Biochemist: An arginine on one of the target's helices meets a tyrosine and glutamates from the binder. What are these proteins?

Structural biologist: The target is a DUF1064 domain-containing protein from Phenylobacterium, possibly just one domain of it, and the binder is a nanobody. All structures here are modeled, and the effects on binding are estimates that no experiment has checked.

Biochemist: I'll number each chain sequentially, without antibody numbering.

The target is: MTRKFRNVPTEVDGVTFASRKEARRFGELRLLERAGEISELQIQPAFPLTVNGKLVCKYLADFAYQRGGVRVVEDVKSEITRKHPVYRIKNKLFRAVMGFEITEV

The starting nanobody is: QVQLVESGGGLVQAGGSLRLSCVVSGSITSYISIGWYRQAPGKQRELVAAITFGGSILYVDSVKGRFTISKDNAKKTVYLQMNSLKPEDTADYFCNLELLRYYGQEVWGQGTQVTVSS

Backbone model:
């Protein structure tokens, strides 16, 4: 096993990243936040998706933040995950309930 | 304990170049980023350039195309090559390491002064 596990974040405030791609994106977003280009960076935020006052499910995104006064919600998912029927349904429900699309990275 | 020691600052004429070095001592197993910040008199400290643990690099717009950040893992050293220097680049330059274990916790060097005369 090489040195890659020592350079990949495994925990931030009790959060473990599921992939190297997700961990890399965190580092990038954190720098953008330090540069003042984004604000209010959240890690693995949960969005309750409620229809007619009833909770249908929670969407677990990878990141959320503010850019130019606009809320951005990001997923860093593999091509296999993006094609999974449950993921696709939740993604569509998110758009319908929240009124904006998740940015897929 | 991790310590950062900067060097390479000085007085240079506009249009000139300087290379800053930041030597990291101590044991680092996990971090978010390492890079350079600067603070001019009466201003807030601002990011200049940084490298993430994953190798992504960010430059602020005011230095893009003029400054280059790099690292030498064997020497545990991070460099900032500053070309085409302008008087507006005059500042104290600080090396910064943002730690992973305690999000938002960081280590700073003591700084190195860069003065660019017109």
């Amino acid at each position: 096993m090489t040195r890659k596990f020592r350079n990949v974040p495994t925990e931030v405030d009790g959060v473990t990243f599921a992939s190297r791609k997700e961990a890399r994106r965190f580092g990038e977003l954190r720098l953008l936040e330090r540069a003042g280009e984004i604000s209010e960076l959240q890690i693995q935020p949960a969005f309750p998706l409620t229809v007619n006052g009833k909770l249908v499910c929670k969407y677990l995104a990878d990141f959320a933040y503010q850019r130019g006064g606009v809320r951005v919600v990001e997923d860093v998912k593999s091509e296999i995950t993006r094609k999974h029927p449950v993921y696709r349904i939740k993604n569509k429900l998110f758009r319908a309930v929240m009124g904006f699309e998740i940015t897929e990275v | 304990q991790v310590q950062l020691v900067e060097s390479g600052g000085g007085l240079v004429q506009a249009g000139g170049s300087l290379r800053l070095s930041c030597v990291v001592s101590g044991s680092i197993t996990s971090y978010i980023s390492i890079g350079w910040y600067r603070q001019a008199p009466g201003k807030q400290r601002e990011l200049v350039a940084a490298i993430t643990f994953g190798g992504s690099i960010l430059y602020v717009d005011s230095v893009k195309g003029r400054f280059t950040i790099s690292k030498d893992n064997a020497k545990k050293t991070v460099y900032l090559q500053m070309n085409s220097l302008k008087p507006e680049d005059t500042a104290d330059y600080f090396c910064n390491l943002e730690l992973l274990r305690y999000y938002g916790q960081e280590v700073w060097g003591q700084g190195t002064q860069v003065t660019v005369s017109s």

The first round is L58->G. What does the leucine touch?

Structural biologist: It sits in CDR2, against the target's helical L31 and L32. Predicted binding is greatly reduced, and the starting design remains the parent, the best design so far. The mutant has no reliable placement on the target. Losing a hydrophobic contact may matter in this background, but there is no dependable structure to show it.

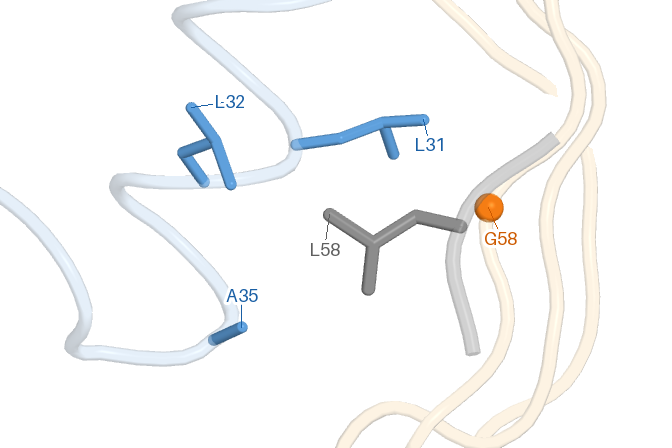
L58->G beside target L31, L32 and A35, with the old side chain gray, the new residue orange and the target's residues blue. Throughout, dashed lines are the polar contacts of just the one model drawn; only those that persist from model to model count as bonds in the text.

Biochemist: What about Y103->R in CDR3?

Structural biologist: The tyrosine rests against the target's V12, F26 and R30. The mutation is predicted to stabilize the complex, and it joins the parent. Arginine still lies along F26 and R30, forms a salt bridge and a backbone hydrogen bond with the target's D13, and hydrogen bonds to the backbone of its L41. Some of this added polar contact may offset the nearby positive charge of R30, though no single interaction can be credited.

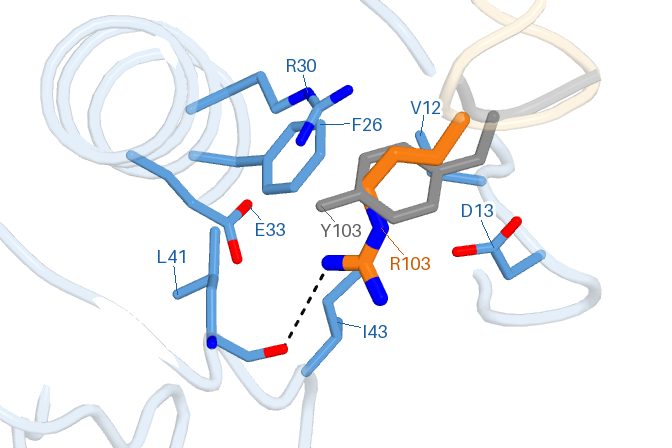
Y103->R among target V12, D13, F26, R30 and L41.

Biochemist: With R103 in place, how does L58->G fare?

Structural biologist: The leucine still covers the target's L31 and L32. The predicted effect is strongly negative, so it stays. Again the mutant cannot be placed with confidence, which suggests that the CDR3 arginine does not make up for this loss in CDR2.

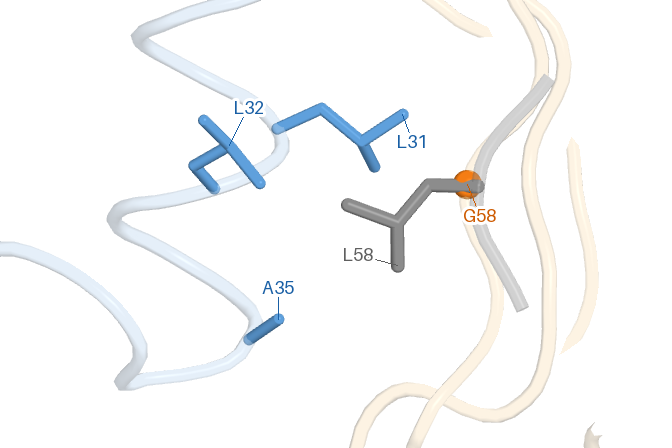
L58->G with target L31, L32 and A35.

Biochemist: Next is G54->W, also in CDR2.

Structural biologist: The glycine only grazes the target's R24. Predicted binding is improved, and W54 is carried forward. Its ring lies across the target's A23, R24, F26 and G27. Glycine and alanine leave room on a helix for a broad, flat side chain, so the added buried surface probably explains the gain. It comes despite lost contacts between the binder's T29, S33 and F53 and the target's N7, L31 and V8, respectively.

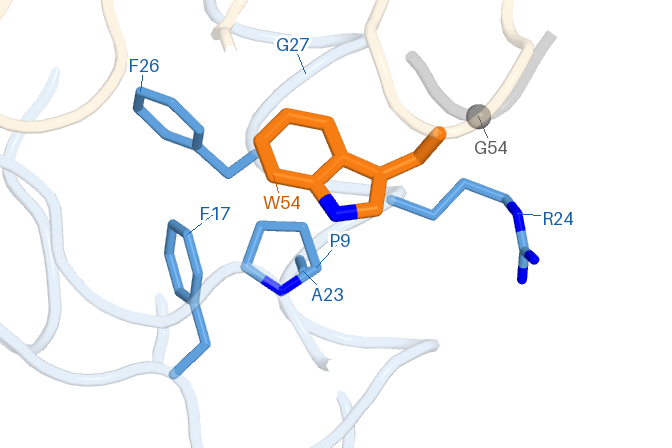
G54->W beside target A23, R24, F26 and G27.

Biochemist: And T52->G, in the same loop?

Structural biologist: The threonine sits against the target's G27 and L31. Removing its side chain is expected to hurt badly, so the parent stands. Glycine hardly reaches L31. The binder's A50 also loses L31, and its S56 loses a hydrogen bond to the target's E28, although L58 gains target A35. Threonine likely both fills this space and steadies the loop.

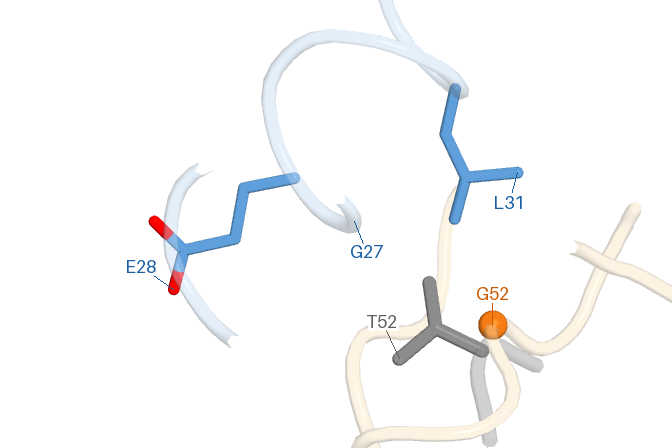
T52->G with target G27, E28 and L31.

Biochemist: Moving to CDR1, what does I32->Y do?

Structural biologist: The isoleucine nestles against the target's F26 and R30. The change is predicted to destabilize the complex and is dropped. Tyrosine finds no consistent partner, and the nanobody settles in a different position. Its S33 and N96 gain hydrogen bonds to the target's R34, but W54 comes away from F26 and G27. The ring is probably too bulky for the space isoleucine occupies.

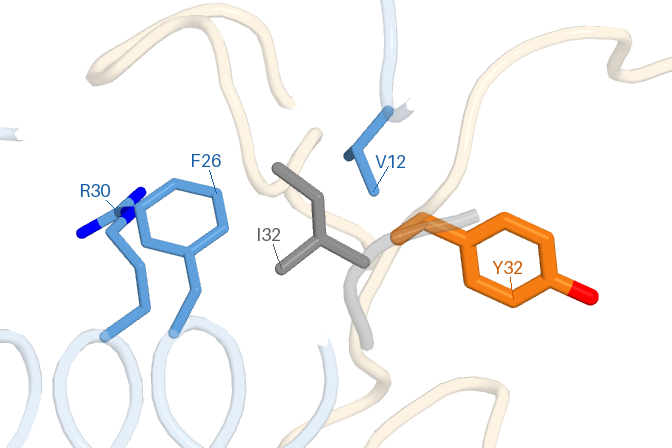
I32->Y near target V12, F26 and R30.

Biochemist: The next round is N96->R.

Structural biologist: This CDR3 asparagine just brushes the target's R34, the arginine you first mentioned. Predicted binding is sharply reduced, and N96 stays. The new arginine puts a positive charge beside R34. The binder's E98 loses its salt bridge to R34, and its R101 loses a backbone hydrogen bond with target D13. Repulsion that unsettles CDR3 is the likely cause.

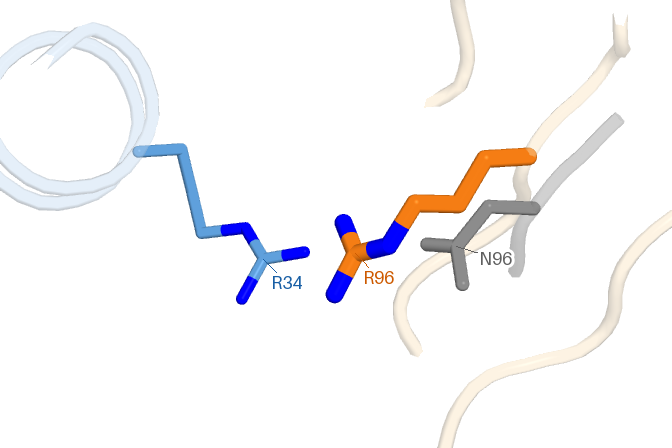
N96->R next to target R34.

Biochemist: What about E98->D?

Structural biologist: The CDR3 glutamate forms salt bridges with the target's R30 and R34. The predicted effect is negative, so glutamate is kept. Aspartate retains both bridges and lies against R34. However, the binder's W54 and R103 both lose target F26, and R103 loses its salt bridge to D13. The shorter side chain may reach its partners only at the expense of the fit elsewhere.

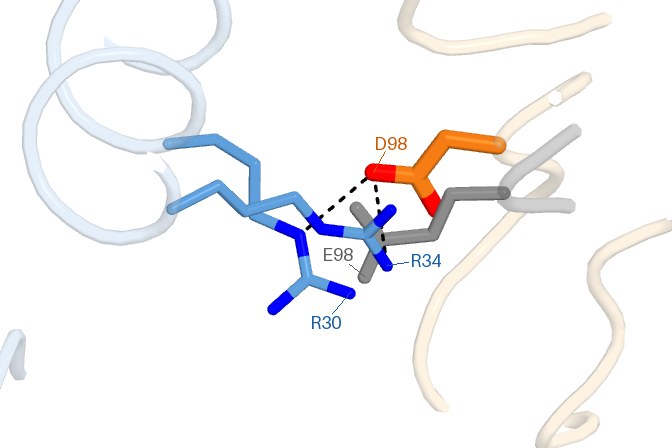
E98->D with target R30 and R34.

Biochemist: Back in CDR2, how does S56->L come out?

Structural biologist: The serine touches the target's E28 and hydrogen bonds to it. Leucine is predicted to destabilize the complex substantially and is not retained. It still touches E28 but cannot supply the hydrogen bond, and a new contact between the binder's W54 and target V8 does not compensate. Replacing a carboxylate's polar partner with a hydrocarbon probably accounts for the cost.

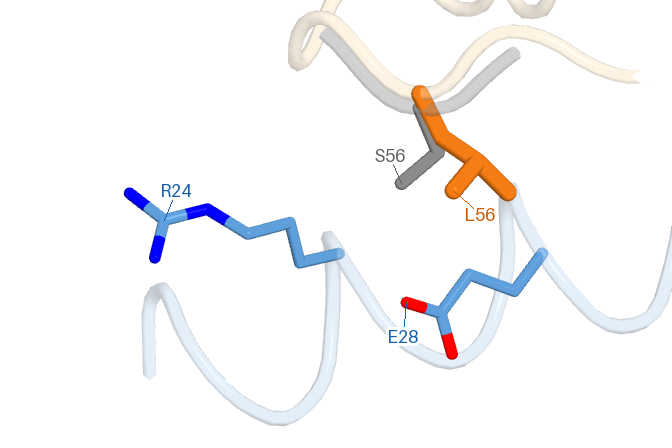
S56->L near target R24 and E28.

Biochemist: And E98->P?

Structural biologist: This is the glutamate bridging the target's R30 and R34 again. Proline is expected to hurt a great deal, and the parent is unchanged. The bridges vanish, leaving only glancing contact with target D13 and R30. The nanobody repositions, with W54 leaving F26 and G27 for V12. Both the missing charge and proline's constrained backbone could contribute. Taken with the aspartate result, this suggests that charge and reach both matter.

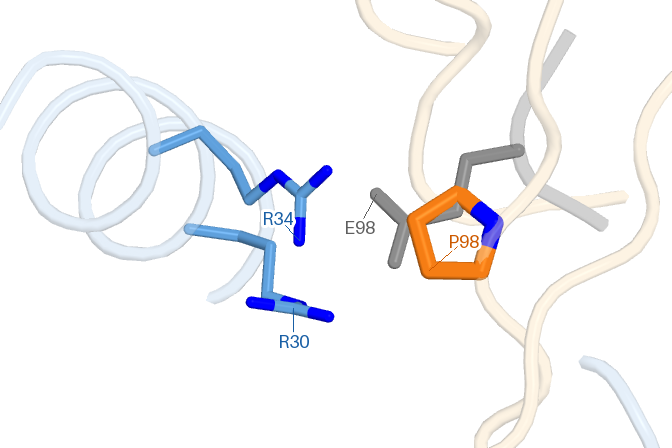
E98->P with target R30 and R34.

Biochemist: What happens with F53->M?

Structural biologist: The CDR2 phenylalanine leans on P9, in a target loop. Predicted binding is essentially unchanged, and F53 stays. Methionine makes no lasting contact, while the binder's L100 picks up target T10. The ring's contact with proline seems to contribute little, or to be easily replaced.

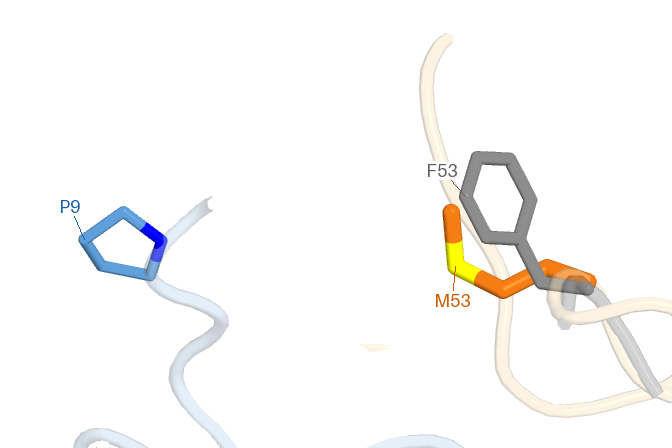
F53->M beside target P9.

Biochemist: Now L58->G comes up on the parent carrying both R103 and W54.

Structural biologist: As before, the leucine lies on the target's L31 and L32. This time the predicted effect is about neutral, and the parent is retained. The complex holds together, with glycine only skimming L31. W54 is the sole difference from the previous attempt, so its contacts may make the leucine dispensable, though variation between predictions could also contribute.

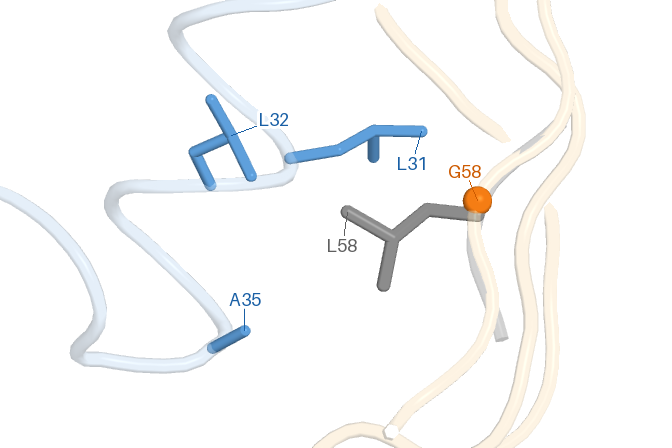
L58->G alongside target L31, L32 and A35.

Biochemist: What about R103->H?

Structural biologist: In this parent the arginine touches the target's V12, D13, F26, R30 and I43, with its salt bridge and hydrogen bonds intact. Predicted binding is about the same, so R103 remains. Histidine makes only faint contact with D13, and the binder's Y102 gains a backbone hydrogen bond to D13 as R101 loses one. The contacts don't explain why so much can go at no apparent cost. Arginine outperforms tyrosine in the earlier prediction, but its salt bridge does not appear essential here.

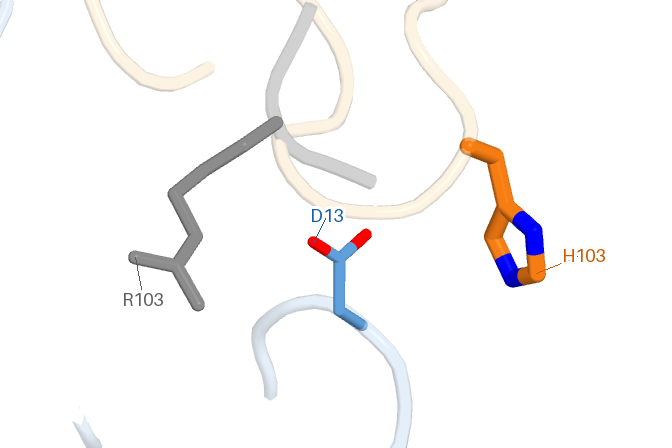
R103->H near target D13, with the old binder laid onto the new pose.

Biochemist: How does L58->W compare?

Structural biologist: It replaces the same leucine over the target's L31 and L32. The predicted effect is negligible, and leucine stays. Tryptophan keeps L31 and trades L32 for A35, while the binder's D61 is no longer close to the like charge of target E37. With both glycine and tryptophan tolerated, this position seems permissive in the present parent.

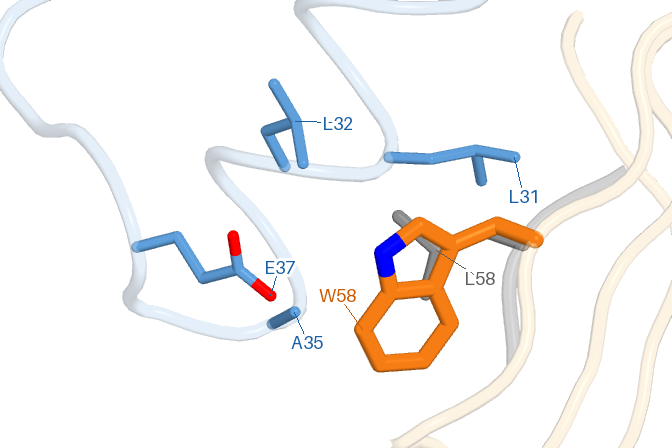
L58->W with target L31, L32, A35 and E37.

Biochemist: Next is Y102->K in CDR3.

Structural biologist: The tyrosine rests against the target's D13. Lysine is expected neither to help nor to hurt appreciably, and is not adopted. It scarcely meets D13 and forms no salt bridge. A flexible positive side chain near an acid probably gains little unless the two actually pair.

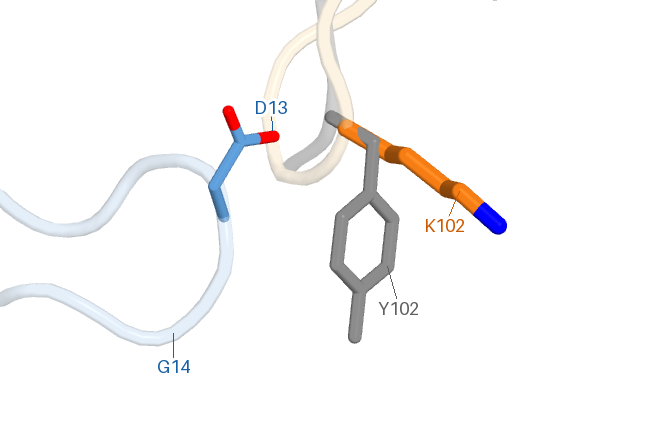
Y102->K near target D13 and G14.

Biochemist: And W54->D?

Structural biologist: The tryptophan covers the target's A23, R24, F26 and G27. Predicted binding is reduced, so W54 stays. Aspartate touches only R24, without a salt bridge. The binder's F53 gains target A23, while its Y102 loses D13. Since both glycine and aspartate fall short of tryptophan, broad coverage of this helical patch is the likely advantage.

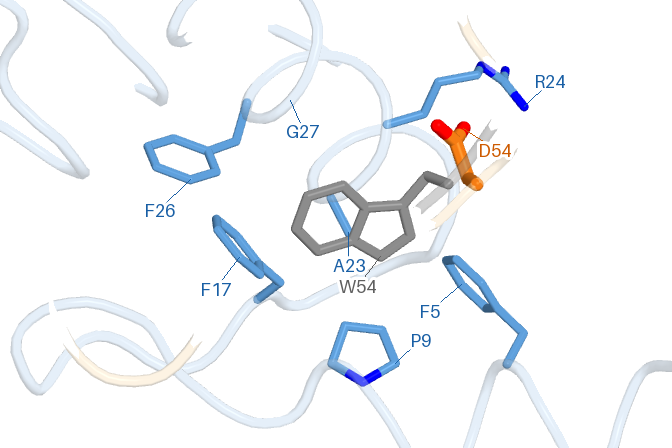
W54->D beside target A23, R24, F26 and G27.

Biochemist: Which design comes out best overall?

Structural biologist: The one carrying Y103->R + G54->W. Its predicted binding is greatly improved over the start, though the modeled interface is only moderately confident.

Its sequence is: QVQLVESGGGLVQAGGSLRLSCVVSGSITSYISIGWYRQAPGKQRELVAAITFWGSILYVDSVKGRFTISKDNAKKTVYLQMNSLKPEDTADYFCNLELLRYRGQEVWGQGTQVTVSS

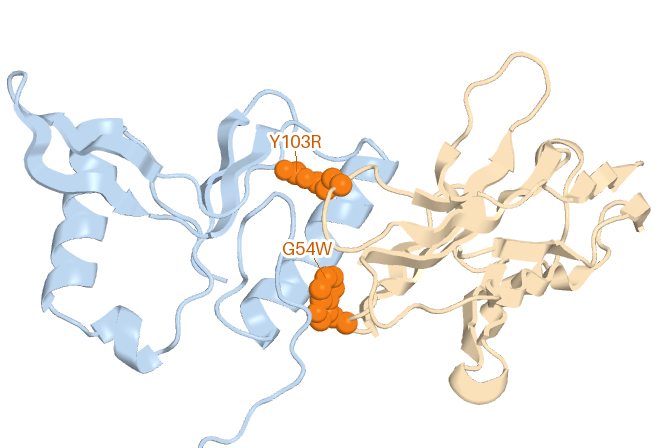
The whole final complex, with the target pale blue, the binder pale orange and the side chains changed by Y103->R + G54->W as orange spheres.

Biochemist: So what does this target want from a binder?

Structural biologist: The predictions favor close coverage of its helical face. That means a large aromatic at binder position 54 over target A23, R24, F26 and G27, threonine at 52 against G27 and L31, and a compact hydrophobic side chain at 32 against F26 and R30. They also favor a small hydrogen bond donor at 56 for target E28, and a full-length glutamate at 98 for R30 and R34. The binder's Y37 and E106 also engage R34, but are never varied.

At binder position 103, arginine is favored over tyrosine, with histidine about as good in the later parent. Positions 53 and 102 tolerate the substitutions tried, while 58 is tolerant only once W54 is present. The predictions argue against a positive charge at 96 beside target R34, a bulky ring at 32, glycine at 52, a small residue at 54, a hydrophobic replacement at 56, and shortening or removing the acid at 98.